Side-chain changes in a minibinder designed against Hsp15

The target is the heat shock protein Hsp15 from Alphaproteobacteria, possibly a single domain of it: MPPPEPSGGEDAAWQRLDKFLFHARFVKTRGVAARLVAAGGVRINRQITEKPHARLRPGDVLTLALPQGVQVVRVVALGARRGPAAEARRLYEVVAED

The starting minibinder has 93 residues: SRRERMVKYGKKARALILRAVFSEGEEKERLKERAKKYVRKLRKLGEPEELYMFFHRLLKEAAKRYGLTEEEKFSGNVTFMKLVDEVVKEEAQ

Folding the sequences together gives this model.
Amino acid sequence: MPPPEPSGGEDAAWQRLDKFLFHARFVKTRGVAARLVAAGGVRINRQITEKPHARLRPGDVLTLALPQGVQVVRVVALGARRGPAAEARRLYEVVAED
Amino acid sequence: SRRERMVKYGKKARALILRAVFSEGEEKERLKERAKKYVRKLRKLGEPEELYMFFHRLLKEAAKRYGLTEEEKFSGNVTFMKLVDEVVKEEAQ
């Protein structure tokens, strides 16, 4: 059983996968994030995870099966909230996309 | 050429995977297993991330041509990705 998610904020040690996807604006809601993960649309460091609560840390690499295409991104920061698009884009670095 | 083989095997896998999306039970599993043969061939040609991106393009083309819903396209995409994951796991054994 993983320890409780740390208090929010940019200095957290890790963040739930579904929360990050929502904060980074890859999906519109946490529910959509959870369904994407549960359906096998996300890999962390090349390993499939189907757990929306999987731990995500800065430096992790995500492979995302999004409607517009498959993207590979590196987590830069774990944002405290779902902010505007410019803020969300600072949470990750695009490694590859089609 | 490598590109021509990618397209050839990719289209064969796509045909089987799309049939699987519209099938149930044992038939669905048989179609996925047949598709896995071509996924193994694709795996010899590229890394998983390249294969995921490539196959999504093939699904996008099929979606335009045959009018697939977003759900059907997504189901096909995830099915392919899971087959790639299985092939990679076999290589590690």

The site combines a strand surface on the target (Arg43, Thr63, Ala65, Val70, Val72) with helical Leu36 and Ala39 and with loops bearing Arg46, Ile48, Glu50 and Glu97. The binder meets it mainly through helices 3 and 4. All structures and binding effects described here come from computation, and none is an experimental measurement. Each step mutates the binder and is compared with the baseline, the best design up to that point.

1. With p.Tyr52Glu + p.Arg57Tyr, predicted binding is greatly reduced. In the starting design, binder Tyr52 hydrogen-bonds to target Arg43 and rests against Thr63 and Val70, while binder Arg57 forms a salt bridge with target Asp98. The variant cannot be placed reliably on the target, so the loss cannot be traced to either helix 3 mutation.

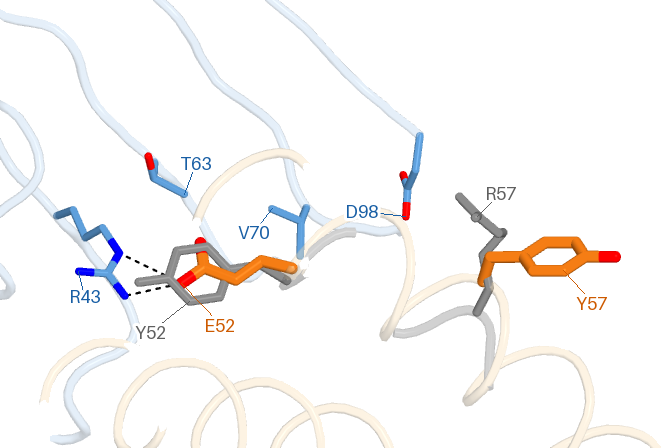
The site of p.Tyr52Glu + p.Arg57Tyr with target Arg43, Thr63, Val70 and Asp98, with old side chains gray, new ones orange and target residues blue. Only one of the repeated predictions is pictured each time, with dashes for its possible hydrogen bonds; the text counts only contacts that most of the models share.

2. The variant p.Tyr52Asp + p.His56Phe is a better predicted binder. Asp52 replaces the hydrogen bond to target Arg43 with a salt bridge and still touches Thr63, while binder Asp85 gives up its own bridge to that arginine. Where His56 lay against target Gly69 alone, Phe56 covers Gln68, Gly69 and Val70. Charge pairing and broader nonpolar cover may both contribute, and both mutations enter the baseline.

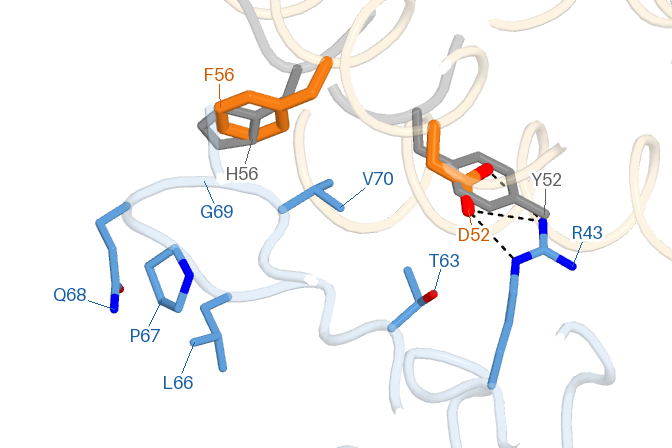
The mutations p.Tyr52Asp + p.His56Phe beside target Arg43, Thr63 and Leu66 to Val70.

3. In helix 4, p.Lys82Asp + p.Asp85Ser is predicted to impair binding severely. Lys82 lay along target Ile48 and paired with Glu50, whereas the short Asp82 only grazes Ile48 and brings an acid toward an acidic partner. Ser85 trades the contacts of Asp85 with Ile48 for hydrogen bonds to target Arg43 and the Arg46 backbone. These apparently fail to compensate, though the mutations are not tested separately.

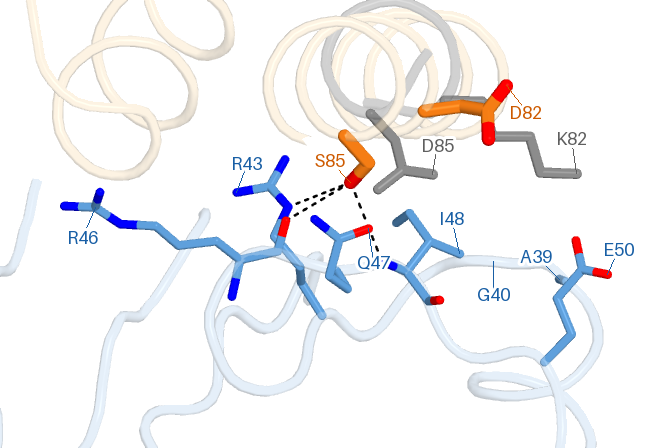
The mutations p.Lys82Asp + p.Asp85Ser near target Arg43, Arg46, Ile48 and Glu50.

4. The single mutation p.Glu47Ser is far inferior by the score. Glu47, in the binder loop before helix 3, leaned on target Arg46 and formed a salt bridge with it, and serine scarcely reaches that residue. Binder Met53 also loses contact with target Asp98. These changes alone do not establish why the penalty is so large.

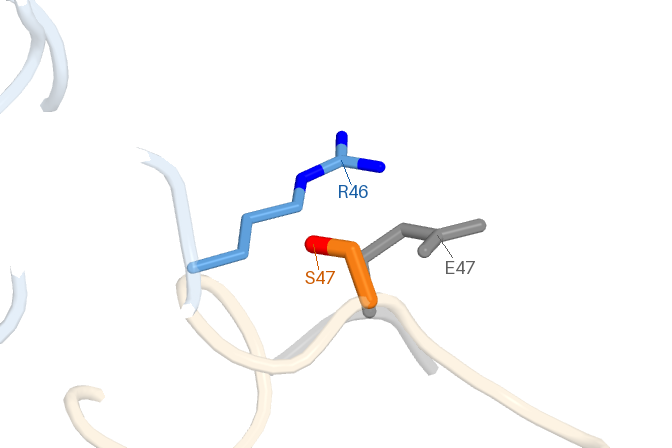
The mutation p.Glu47Ser opposite target Arg46.

5. The helix 4 mutation p.Asn77Met is predicted to improve binding. Both side chains only brush target Ala65 and Val70, so direct contacts do not explain the gain, although methionine plausibly suits these nonpolar neighbours better than an amide does. Elsewhere, binder Phe74 reaches target Gly41 and binder Asp85 regains its bridge to target Arg43, while the binder's own Arg43 comes near the like-charged target Arg46. Met77 is carried forward.

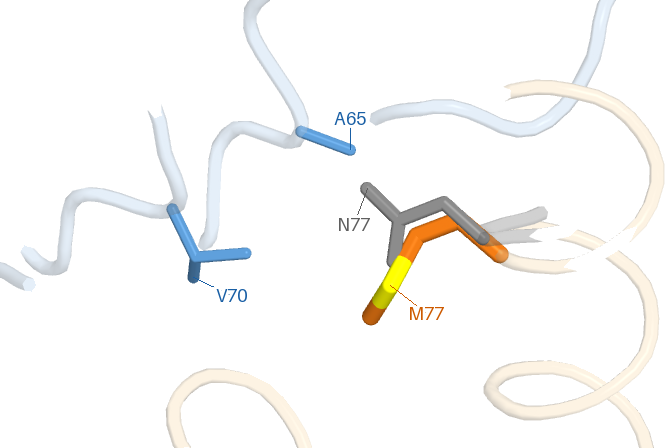
The mutation p.Asn77Met beside target Ala65 and Val70.

6. After p.Phe74Leu, predicted binding is essentially unchanged. The ring in helix 4 spanned target Leu36, Ala39 and Gly41. Leucine keeps only Leu36, but binder Val78 picks up Ala39. A smaller hydrophobic residue thus seems adequate, and the baseline keeps Phe74.

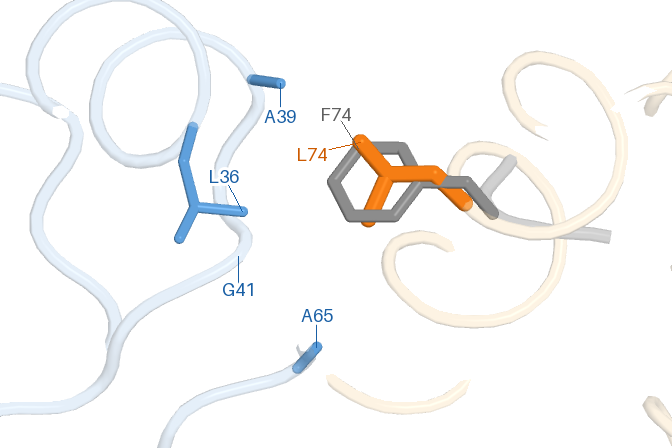
The mutation p.Phe74Leu with target Leu36, Ala39, Gly41 and Ala65.

7. On its own, p.Arg57Tyr is neither a better nor a poorer predicted binder, and it is not retained. Arg57 by now only grazes target Asp98, and tyrosine finds no lasting partner. This tolerance points to Glu52 as the likelier cause of the loss in step 1, although the background differs.

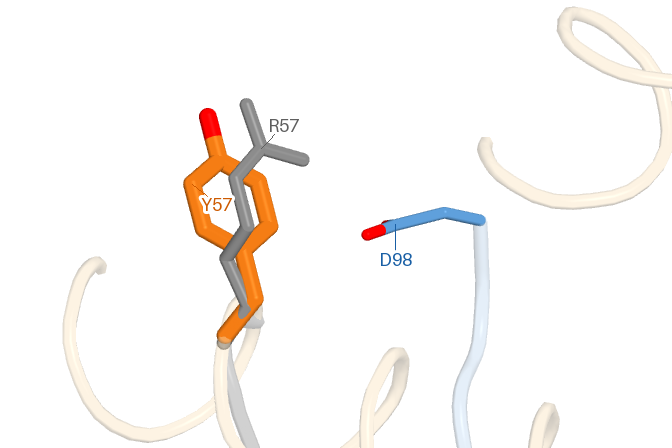
The mutation p.Arg57Tyr near target Asp98.

8. With p.Glu47Thr, the design is about level by the score, and Glu47 stays. Threonine gives up the salt bridge and hardly meets target Arg46, much as serine did. Binder Arg43 also moves away from Arg46, which may offset the loss. The bridge appears dispensable in this baseline, so its loss is an incomplete explanation for step 4.

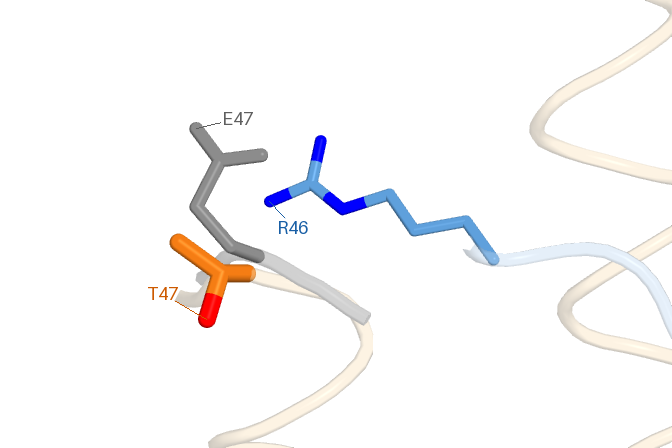
The mutation p.Glu47Thr opposite target Arg46.

9. The charge reversal p.Lys73Glu leaves predicted binding much as it was and is set aside. Lys73, in helix 4, has only a glancing contact with target Pro67, and glutamate has no persistent one. The position probably lies too far out for its charge to matter.

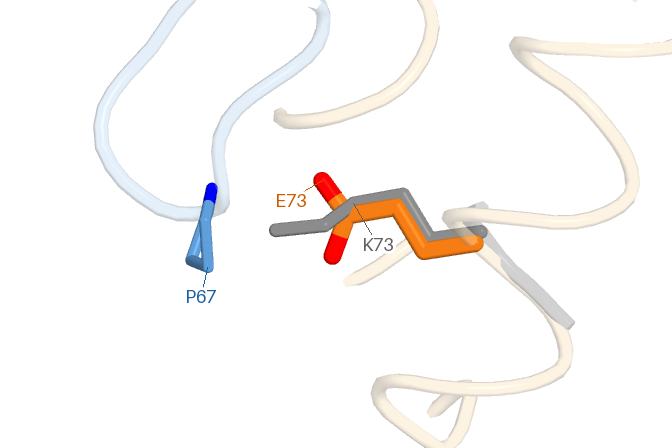
The mutation p.Lys73Glu near target Pro67.

10. The pair p.Glu47Leu + p.Arg57Tyr is predicted to bind about as tightly as the baseline, which stands. Leu47 replaces the salt bridge with nonpolar contact against target Arg46, and Tyr57 again has no regular partner. As with threonine, the like-charge approach between binder Arg43 and target Arg46 disappears, perhaps balancing the lost bridge.

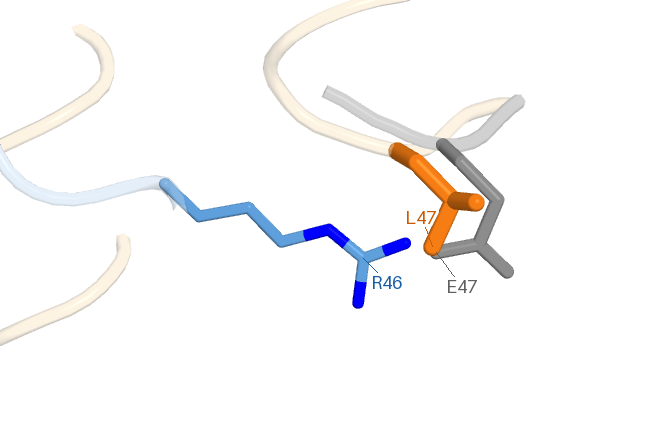
The mutation p.Glu47Leu opposite target Arg46.

11. Predicted binding is about the same with p.Val78Thr. Threonine, similar in shape to valine, keeps the helix 4 contact with target Gly40 and adds Ala39, while binder Asp85 loses its bridge to target Arg43. Either small branched residue seems to fit this shallow surface, and Val78 remains.

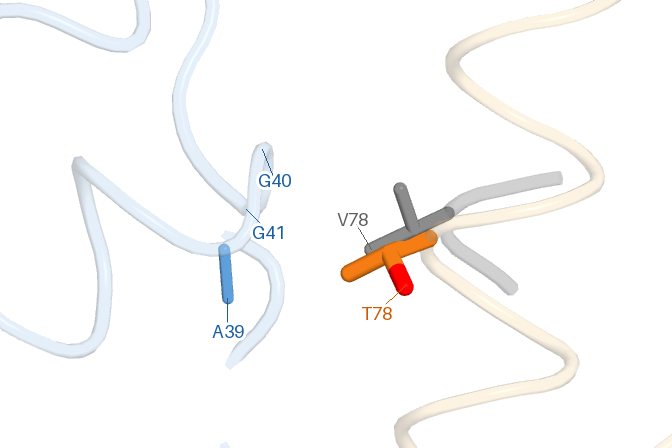
The mutation p.Val78Thr against target Ala39, Gly40 and Gly41.

12. The combination p.Pro48Val + p.Met53Arg + p.Lys60Glu + p.Asp85Glu is superior by the score. Val48 extends the proline's contact with target Arg46 to target Arg43. Met53 lay against target Val70 and Ala96 to Asp98, whereas Arg53 contacts Val70, Val72 and Glu97 and hydrogen-bonds to the Val95 backbone. Glu60 just reaches target Pro67. Glu85 keeps the hydrogen bond to the target Ile48 backbone but loses the packing there and the Arg43 bridge. Binder Met77 also settles onto target Val70. Closer packing may underlie the gain, but no single mutation can be credited, and all four join the baseline.

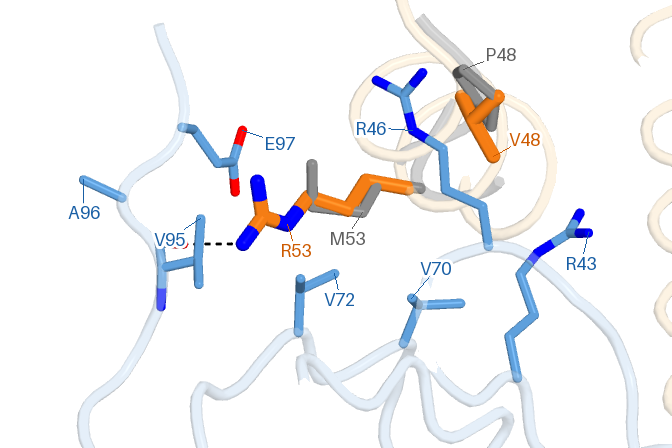
The mutations p.Pro48Val + p.Met53Arg with target Arg43, Arg46, Val70, Val72 and Val95 to Glu97.

13. With p.Glu60Leu, predicted binding is effectively unchanged, and Glu60 is kept. The faint contact from helix 3 to target Pro67 vanishes, while binder Lys73 gains a hydrogen bond to that proline's backbone. The acid at position 60 therefore seems unlikely to have driven the preceding gain.

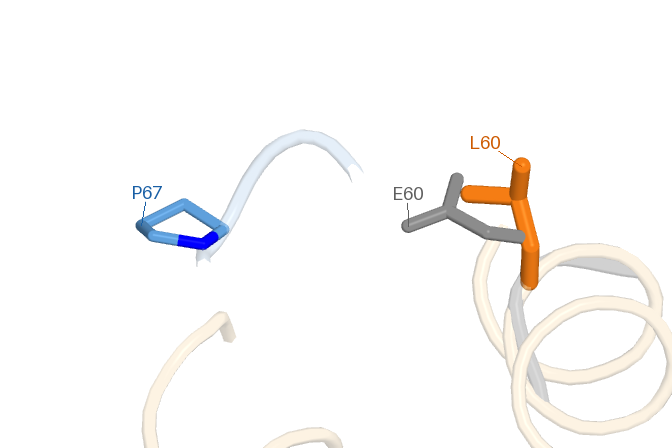
The mutation p.Glu60Leu near target Pro67.

14. The variant p.Asp52Glu + p.Lys73Arg + p.Met81Ser + p.Lys82Leu is predicted to bind far more weakly, and no dependable complex emerges. In the baseline, binder Asp52 and Met81 both hold target Arg43, the latter by packing and a backbone hydrogen bond, and binder Lys82 pairs with target Glu50. Disturbing these together probably matters more than changing the peripheral Lys73. Glu52 also featured in step 1, hinting that the length of the acid matters as well as its charge.

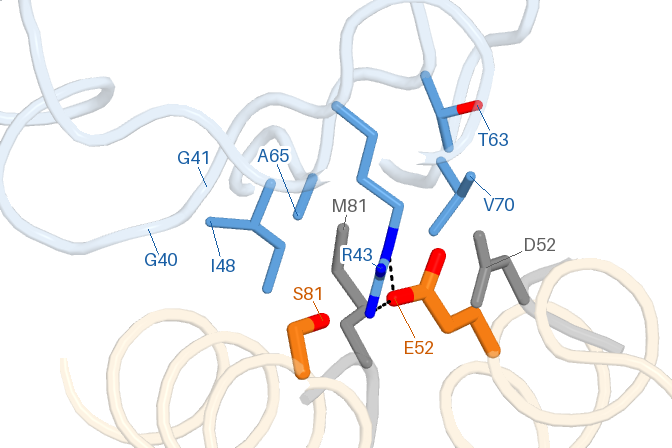
The site of p.Asp52Glu + p.Met81Ser with target Arg43, Ile48, Thr63, Ala65 and Val70.

15. The pair p.Arg43Val + p.Arg53Leu is comparable to the baseline by the score and is not adopted. Valine in helix 2 removes the positive charge near target Arg46 but makes no stable contact. Leu53 keeps target Val70 and Glu97 and adds Asp98, while losing Val72 and the Val95 hydrogen bond. Either both mutations matter little, or relief of repulsion cancels the lost contacts.

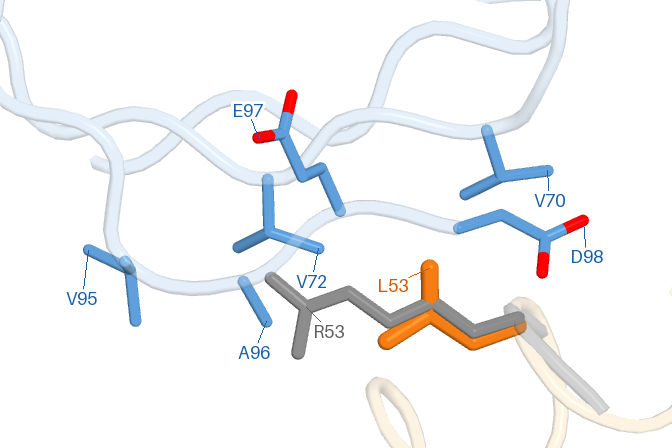
The mutation p.Arg53Leu with target Val70, Val72 and Val95 to Asp98.

16. With p.Arg53Ala + p.Lys73Arg + p.Met81Leu + p.Glu85Arg, the design is a much poorer predicted binder, and its position on the target is uncertain. Alanine is probably too short to cover target Val70 and Val72, and leucine may fit against target Arg43 less well than methionine. Arg85 replaces the acid that bonded to the target Ile48 backbone with a positive charge near the target's arginines. The individual contributions remain unresolved.

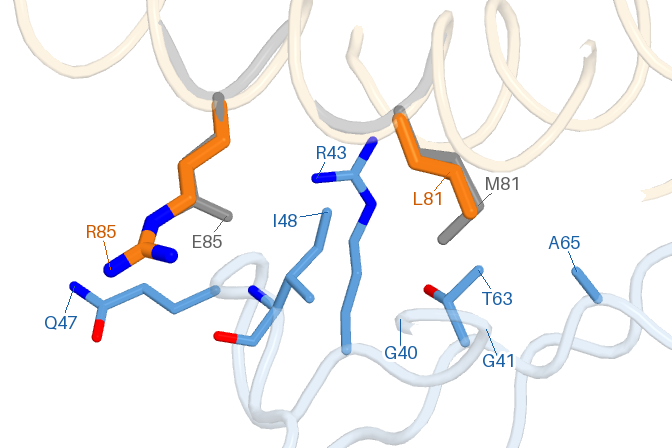
The mutations p.Met81Leu + p.Glu85Arg, overlaid on the baseline pose, near target Arg43, Gln47 and Ile48.

17. Predicted binding is sharply reduced by p.Glu49Pro + p.Asp52Phe + p.Phe56Asn + p.Met81Gln, and the variant yields no trustworthy complex. The set removes the acids that paired with target Arg46 and Arg43, the ring that covered target Gln68 to Val70, and the methionine beside target Arg43. Proline may also disturb helix 3. Any of these could account for the loss.

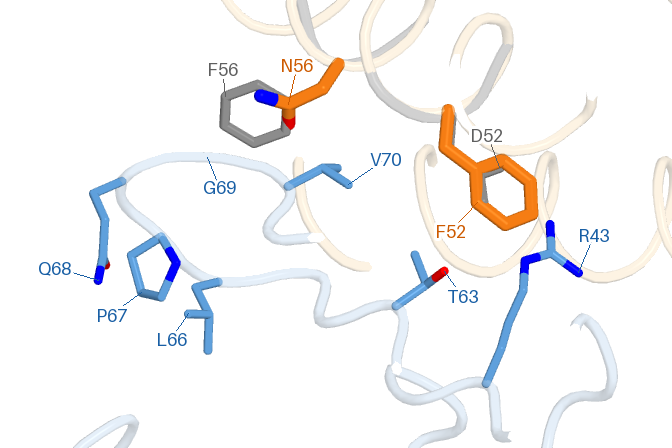
The mutations p.Asp52Phe + p.Phe56Asn, overlaid on the baseline pose, with target Arg43, Thr63 and Leu66 to Val70.

18. The reversion p.Asp52Tyr is predicted to impair binding greatly, with no reliable placement on the target. This mutation alone removes the carboxylate that paired with target Arg43 beside Thr63. Since the starting design accommodated tyrosine, the intolerance seems to depend on later changes. One possibility is crowding by binder Phe56 and Met77, which now contact target Val70 as Tyr52 once did.

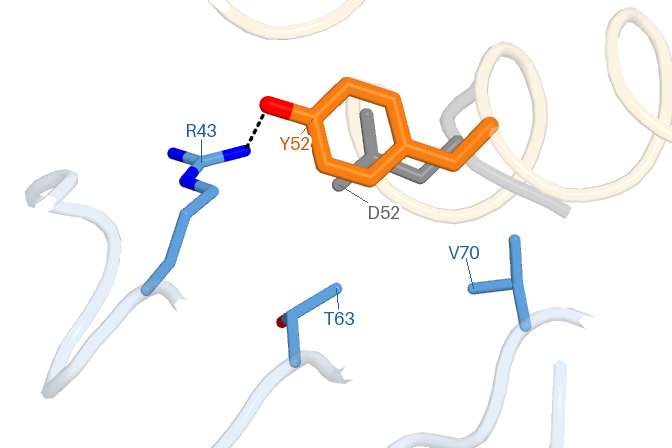
The mutation p.Asp52Tyr with target Arg43, Thr63 and Val70.

The best design is that of step 12, which is far superior to the start by the score and has a confidently modelled interface. It carries p.Pro48Val + p.Tyr52Asp + p.Met53Arg + p.His56Phe + p.Lys60Glu + p.Asn77Met + p.Asp85Glu.

Its sequence is: SRRERMVKYGKKARALILRAVFSEGEEKERLKERAKKYVRKLRKLGEVEELDRFFFRLLEEAAKRYGLTEEEKFSGMVTFMKLVEEVVKEEAQ

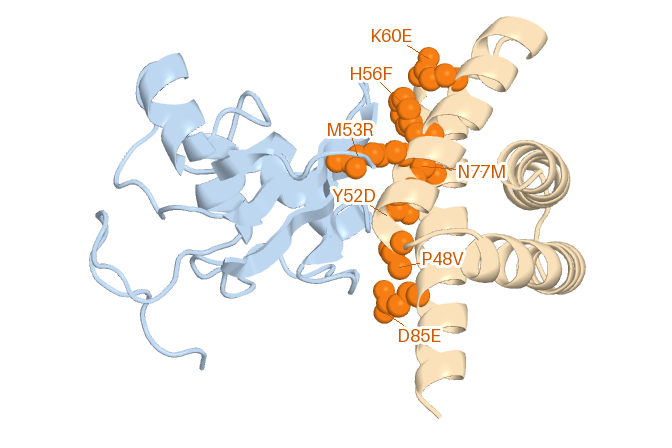
The whole final complex, with the target pale blue, the binder pale orange and side chains that differ from the start as orange spheres.

The predictions favor a binder that surrounds target Arg43, with a short acid at position 52 and nonpolar packing from Val48 and Met81. They also favor hydrophobic cover of the target surface around Gly69 and Val70, supplied by Phe56 and Met77, with arginine or leucine at position 53. Binder Glu47 and Glu49 face target Arg46, while binder Lys82 and Glu85 engage the target's Ile48 to Glu50 loop. The evidence is most direct for Asp52 and Met77, since most other preferences rest on combined mutations.

Binder positions 57, 60 and 73 appear permissive, position 74 accepts phenylalanine or leucine, and position 78 accepts valine or threonine. The predictions argue against tyrosine at 52 in the final background and against serine at 47, although threonine and leucine are tolerated there in a later baseline. With less certainty, they also discourage glutamate or phenylalanine at 52 and the replacement of Met81 or Lys82.